Client: The target is a Cupin 2 conserved barrel domain-containing protein from Amphimedon queenslandica: MASNLEVGEKIESFFTITRIYSSQDGESHFGTVKIKMKGKGDIGSISDIIPSTGLMFRETPSSYNYSWHTAPRRQFIVNLDASVQVTVSSGEKRILKEGEVFFVEDTTGKGHFSESVDGKVRRSVFLPVPDDYKLPTDC

The starting nanobody is: QVQLVESGGGLVQAGDSLRLSCAASGRTFSIYYMGWFRQAPGKERERVASINGRDGYTDYADSVKGRFTISRDNAKRTLYLQMNTLKPEDTAVYYCAAPDTNYRQYWGQGTQVTVSS

Backbone model:
């Protein structure tokens, strides 16, 4: 969904997060979501409301090493206090750190591989989006 | 909750074919991303083949491409691995596996495949 600016409002920055998605050939990739941060130059900036179908809290064991899988649904994930390493189908790896927000939508294709990398129980928040919601993607 | 039971293993000669089956019981089969894994003695368990339950997309380890075919029958709640042109290097215990939508992994107990020269 495109957003409009109100009187006196401007895009002050982008909140940039990692995206995990599938291309039509079934390969998974890292990409980027850039969320417009709007404001009037005085008290900071905020995005438009992003619709969510709910909120889930998750605690992931410190020994987590998950086989290749697809995302079960399109969702934002907020790591609260620990990192996860994700491998996409090319073999490219990234560490998604504590405090990081990322978006997973590789619900088809080869999927990705996830593993704990710091020996801690990881607390996270999952925020699924409606299936028909369109996110800004890399330009 | 899912239980997975493999069958169809056995002793065969190099060049032979076998078909492995994995019967799934439980309430949610059709959306699972499922796979076959194998573990030879003294080696780490490795992925052999996978199939995405949403779109049917398949992927194979390089060592089995062109020889093995993964498929599934949703009505029978069964995952298959057709193994053609078997080699002694394919000797292993073969496991089927599936995650659920909450990232819990389910494994079968395994079926032994032994390929002699």
């Amino acid at each position: 969904m495109a957003s409009n600016l109100e009187v006196g409002e401007k895009i002050e920055s982008f909140f940039t997060i990692t995206r995990i998605y599938s291309s039509q050939d079934g390969e998974s990739h890292f990409g980027t979501v850039k969320i417009k941060m709007k404001g009037k130059g005085d008290i900071g900036s905020i995005s438009d409301i992003i619709p969510s179908t709910g909120l889930m809290f998750r605690e992931t064991p410190s020994s987590y090493n998950y086989s290749w899988h697809t995302a079960p649904r399109r969702q934002f994930i907020v790591n609260l206090d620990a990192s996860v390493q994700v491998t996409v189908s090319s073999g490219e790896k990234r560490i998604l750190k504590e405090g990081e927000v990322f978006f997973v939508e590789d619900t088809t294709g080869k999927g990705h591989f996830s593993e704990s990398v710091d020996g801690k129980v990881r607390r996270s928040v999952f925020l699924p989006v409606p299936d028909d919601y369109k996110l800004p993607t890399d330009c | 909750q899912v239980q997975l039971v493999e069958s169809g293993g056995g002793l065969v000669q190099a060049g032979d074919s076998l078909r492995l089956s994995c019967a799934a019981s439980g309430r949610t089969f059709s959306i699972y991303y499922m796979g076959w894994f194998r573990q030879a003695p003294g080696k780490e368990r490795e992925r052999v083949a996978s199939i995405n339950g949403r779109d049917g997309y398949t992927d194979y380890a390089d060592s089995v491409k062109g020889r093995f075919t993964i498929s599934r029958d949703n009505a029978k709640r069964t995952l298959y691995l057709q193994m053609n042109t078997l080699k002694p290097e394919d000797t292993a215990v073969y496991y089927c596996a599936a995650p659920d939508t909450n990232y819990r992994q389910y494994w079968g107990q395994g079926t032994q495949v032994t390929v002699s020269s």

Where do they meet?

Consultant: Mostly at target loops spanning Y66 to R73 and T107 to K110, with strand residues G26, R58, Q75 and F126 also involved. Numbering is sequential along each chain, with no antibody scheme. Every structure and outcome here is a computed prediction, untested by experiment.

Client: Would you keep the binder's D55Q variant or drop it?

Consultant: Drop it; predicted binding suffers badly. In CDR2, D55 rests against target T108 and hydrogen-bonds to the backbone of target G109. Glutamine, longer and uncharged, leaves no reliable pose, suggesting that a short acidic side chain suits this loop.

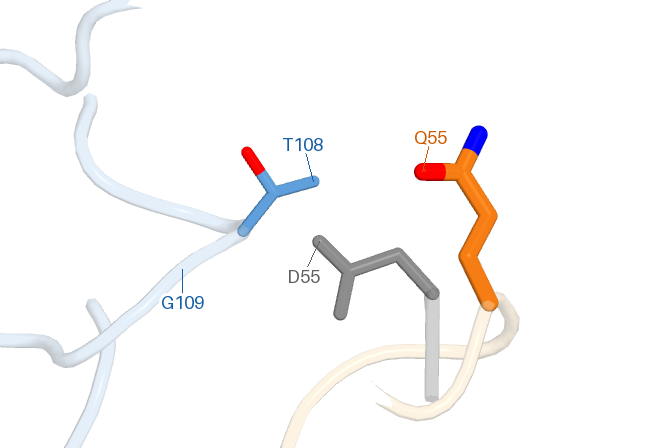
D55Q laid onto the earlier pose, with the old side chain gray, the new one orange and target T108 and G109 blue. Each close-up shows one of several predicted models, with close polar atoms joined by dashes; the text goes by what most predictions agree on, which may be fewer bonds.

Client: Tell me plainly whether N52E helps or harms binding.

Consultant: It harms predicted binding severely. N52, also in CDR2, touches target T108 and bonds to the same G109 backbone. The variant cannot be placed with confidence; glutamate's extra length or charge may fit poorly so near the binder's acidic D55.

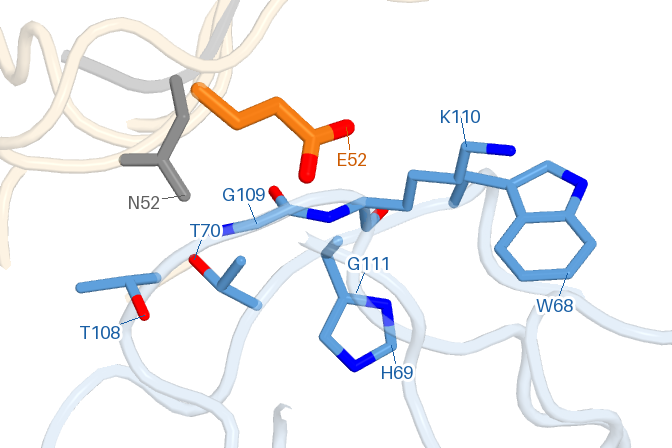
N52E laid onto the earlier pose, near target W68 to T70 and T108 to G111.

Client: Does Q105N compromise binding relative to the running best?

Consultant: No, it roughly matches it in the prediction, and the starting design stays. Q105 in CDR3 leans on target Y66, which the shorter asparagine only grazes. That packing seems to contribute little.

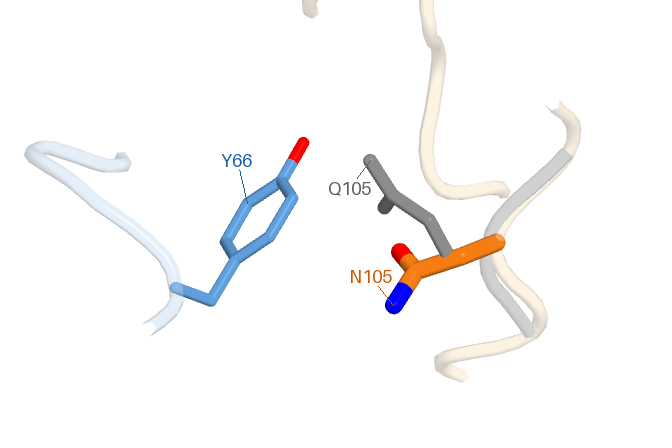
Q105N beside target Y66, with the old binder laid onto the new pose.

Client: With D55R, is binding tightened or loosened?

Consultant: Greatly loosened, by the look of the model. Where aspartate meets target T108 and G109, arginine brings bulk and the opposite charge, and no dependable pose emerges. As with glutamine, length or the missing negative charge could be responsible.

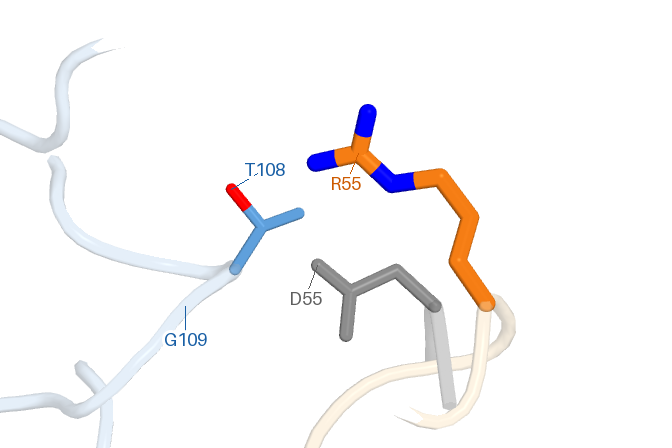
D55R laid onto the earlier pose, beside target T108 and G109.

Client: Which direction does binding move with Y57Q?

Consultant: Downward, as predicted here. This CDR2 tyrosine lies against target G26, G109 and K110, whereas the variant's placement is uncertain. Glycines leave their backbone accessible, and a flat ring probably covers it better than a flexible amide.

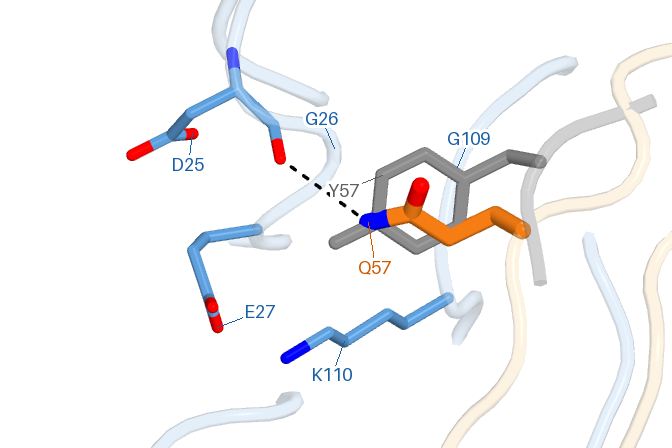
Y57Q near target D25 to E27, G109 and K110.

Client: Keep D59F or drop it?

Consultant: Drop it; computed binding suffers heavily. D59 in CDR2 forms a salt bridge with target K110. Phenylalanine cannot pair with that charge, which may explain why the variant has no convincing pose.

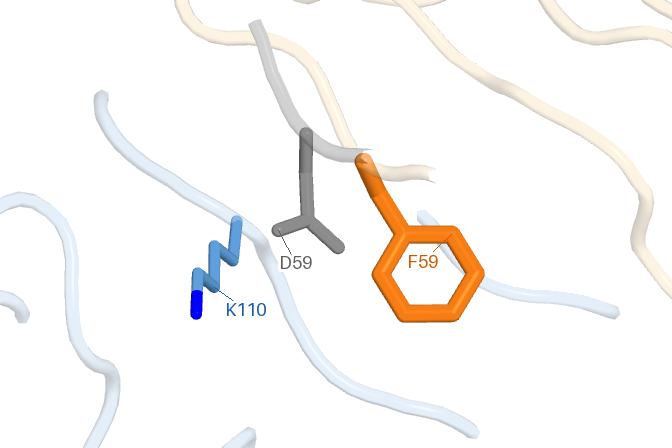
D59F beside target K110.

Client: Does Q105L help or harm?

Consultant: It harms modelled binding greatly. Glutamine touches target Y66, but with leucine the whole pose is in doubt. Since asparagine is tolerated, polarity appears to matter more here than packing.

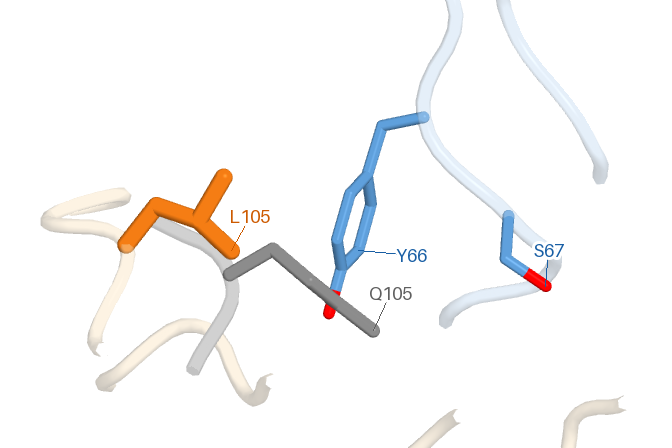
Q105L near target Y66 and S67.

Client: Does P99L compromise binding?

Consultant: No, it's a predicted improvement and becomes the running best. In CDR3, proline contacts target Y66, while leucine reaches target H69. Added nonpolar reach or a freer backbone may outweigh two losses: binder Y33's bond to the target K110 backbone, and binder N52's contact with target T108.

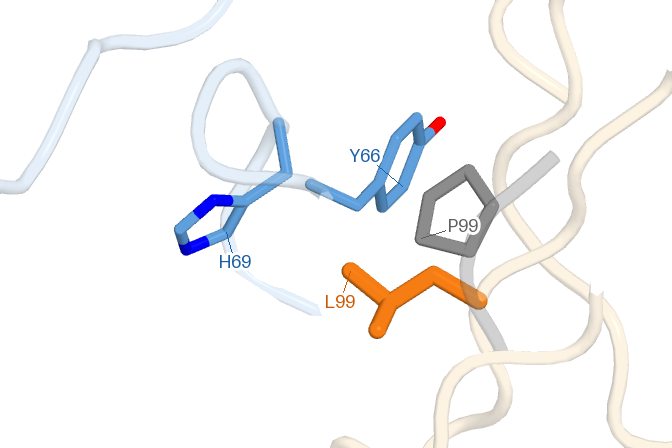
P99L near target Y66 and H69.

Client: With Y33H added, is binding tightened or loosened?

Consultant: Tightened considerably, the prediction says, so it carries forward. In CDR1, tyrosine sits against target W68, H69 and T70. Histidine instead contacts target Y66 and H69, hydrogen-bonding to Y66 through both backbone and side chain. The smaller polar ring seems to fit this loop better. Binder N52 also switches its hydrogen bond from target G109 to T70, and framework R47 meets target S67, though near the like charge of target K110.

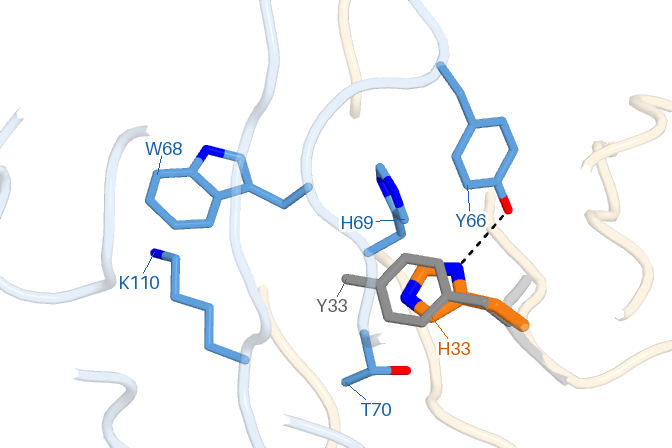
Y33H among target Y66, W68, H69, T70 and K110.

Client: Which way does binding move with Y32M?

Consultant: Downward, in the model. In the running best, Y32 of CDR1 covers target T70, A71 and P72 and bonds to the T70 backbone. Methionine makes no lasting contact, presumably because it lacks both ring and hydroxyl.

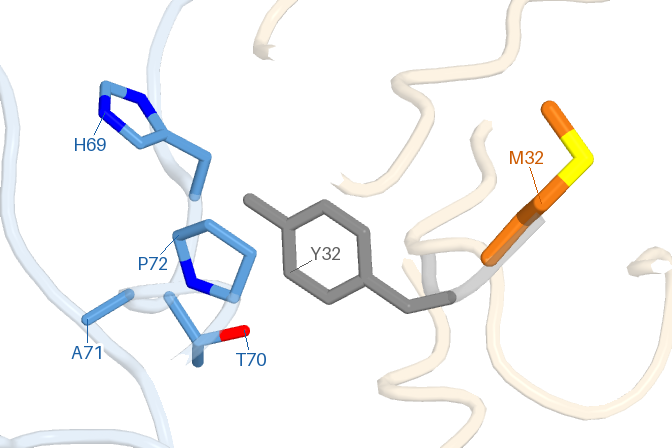
Y32M beside target H69 to P72.

Client: Would you keep or drop Y57S?

Consultant: Drop it; binding is expected to suffer. Serine touches target G109 and bonds to its backbone, but gives up tyrosine's contacts with target G26 and K110. Framework contacts with target S67 also go. New bonds here and in CDR1 apparently do not compensate.

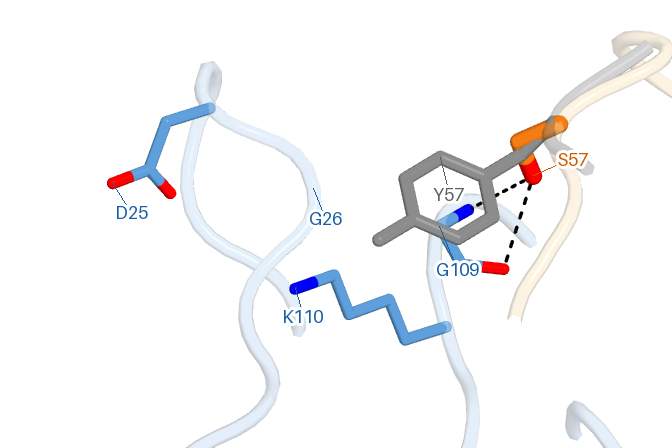
Y57S near target D25, G26, G109 and K110.

Client: Plainly, does F29D help or harm?

Consultant: It helps predicted binding and joins the running best. Neither residue at this CDR1 position steadily touches the target, so the contacts don't explain the gain.

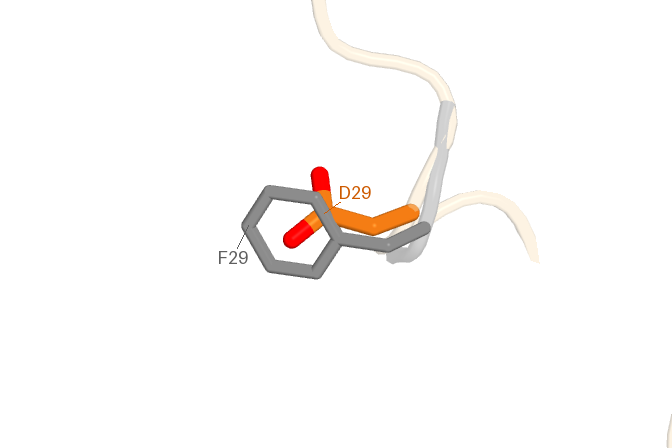
F29D, with no target residue close enough to be drawn.

Client: Does Y57Q compromise binding relative to this running best?

Consultant: Yes, it sharply compromises computed binding. Of tyrosine's partners, target G26, G109 and K110, glutamine retains only G109, and the framework loses its hold on target S67. The same mutation thus fares poorly in both backgrounds, again pointing to the ring.

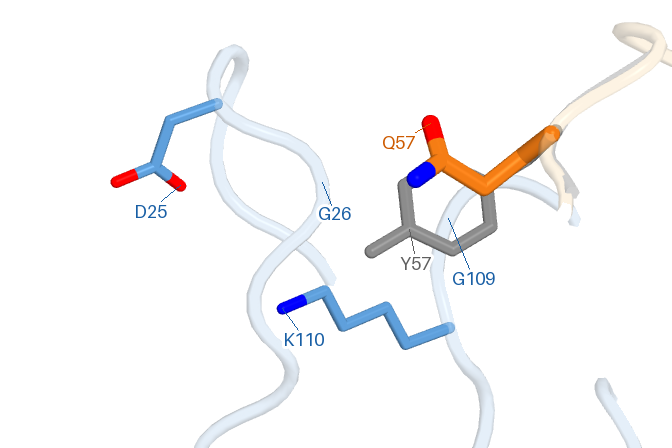
Y57Q beside target D25, G26, G109 and K110.

Client: Does D55S tighten or loosen binding?

Consultant: It loosens it, going by the prediction. Serine hydrogen-bonds to target T108 but loses aspartate's packing there and its bond to the target G109 backbone. Binder W107 gains contacts with target N65 and Y66, while those with target S67 disappear. Being short and polar seems insufficient at this position.

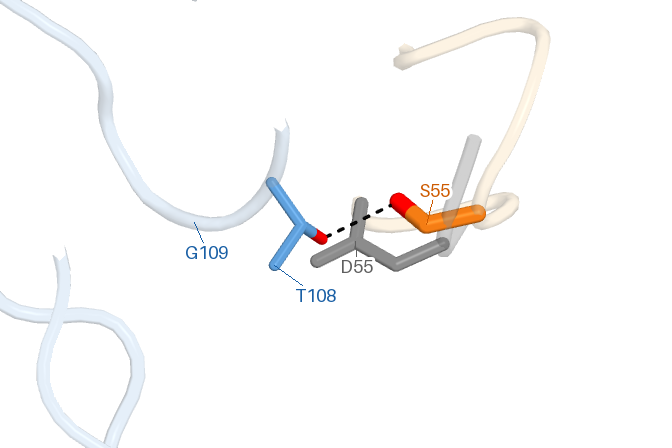
D55S beside target T108 and G109.

Client: Where does binding go with Y57R?

Consultant: Steeply downward, as modelled. Arginine keeps the contacts with target G26 and G109 and bonds to the target D25 backbone. However, it puts a positive charge beside target K110, and binder D59's salt bridge is lost. Repulsion plausibly adds to the cost of removing the ring.

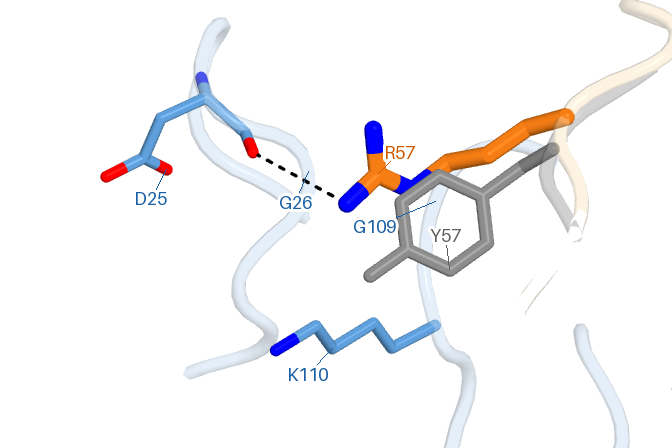
Y57R near target D25, G26, G109 and K110.

Client: Is Y103H one to keep or drop?

Consultant: Drop it; predicted binding suffers. Both rings at this CDR3 position lie against target R58, P72 and F126, but only tyrosine hydrogen-bonds to target Q75. Histidine probably falls short of it.

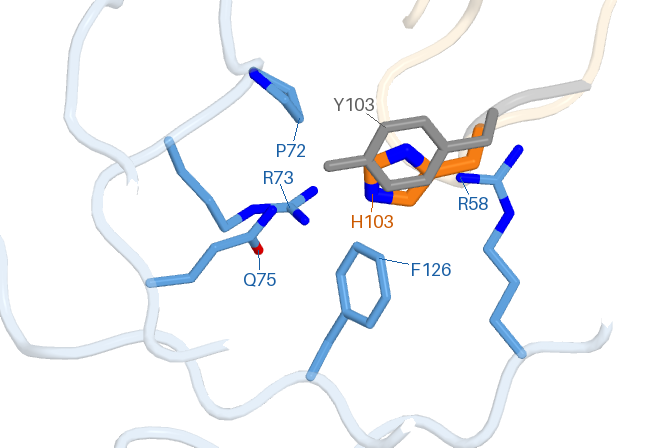
Y103H among target R58, P72, R73, Q75 and F126.

Client: Which design is best overall?

Consultant: The one carrying F29D, Y33H and P99L, predicted to bind far better than the start: QVQLVESGGGLVQAGDSLRLSCAASGRTDSIYHMGWFRQAPGKERERVASINGRDGYTDYADSVKGRFTISRDNAKRTLYLQMNTLKPEDTAVYYCAALDTNYRQYWGQGTQVTVSS

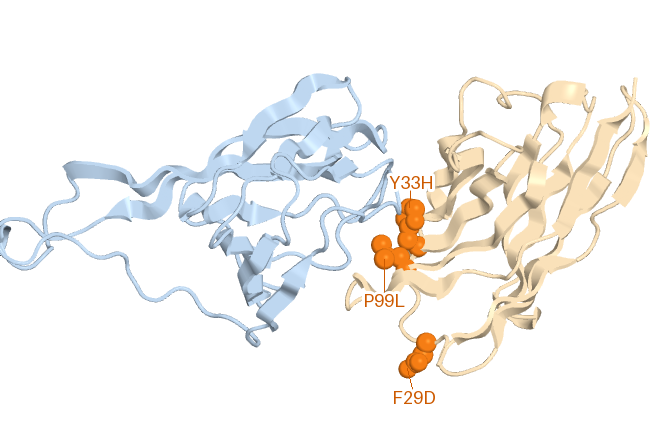
The final complex, with the target pale blue, the binder pale orange and the side chains from F29D, Y33H and P99L as orange spheres.

Client: So what does this target want from a binder?

Consultant: Along the target's T107 to K110 loop, the predictions favor a short amide at binder position 52, aspartate at 55, tyrosine's flat ring at 57 and an acid at 59 to pair with target K110. Along the target's Y66 to R73 loop, they favor tyrosine at binder position 32, a hydrogen-bonding histidine at 33 and a nonpolar leucine at 99. Binder Y103 supplies the reach to target Q75. A polar amide suits binder position 105, and aspartate is preferred to phenylalanine at 29 without steady contact.

They disfavor longer side chains at binder positions 52 and 55, positive charge at 55 or 57, hydrophobic replacements at 59 or 105, and trading a ring's broad contact for an isolated hydrogen bond.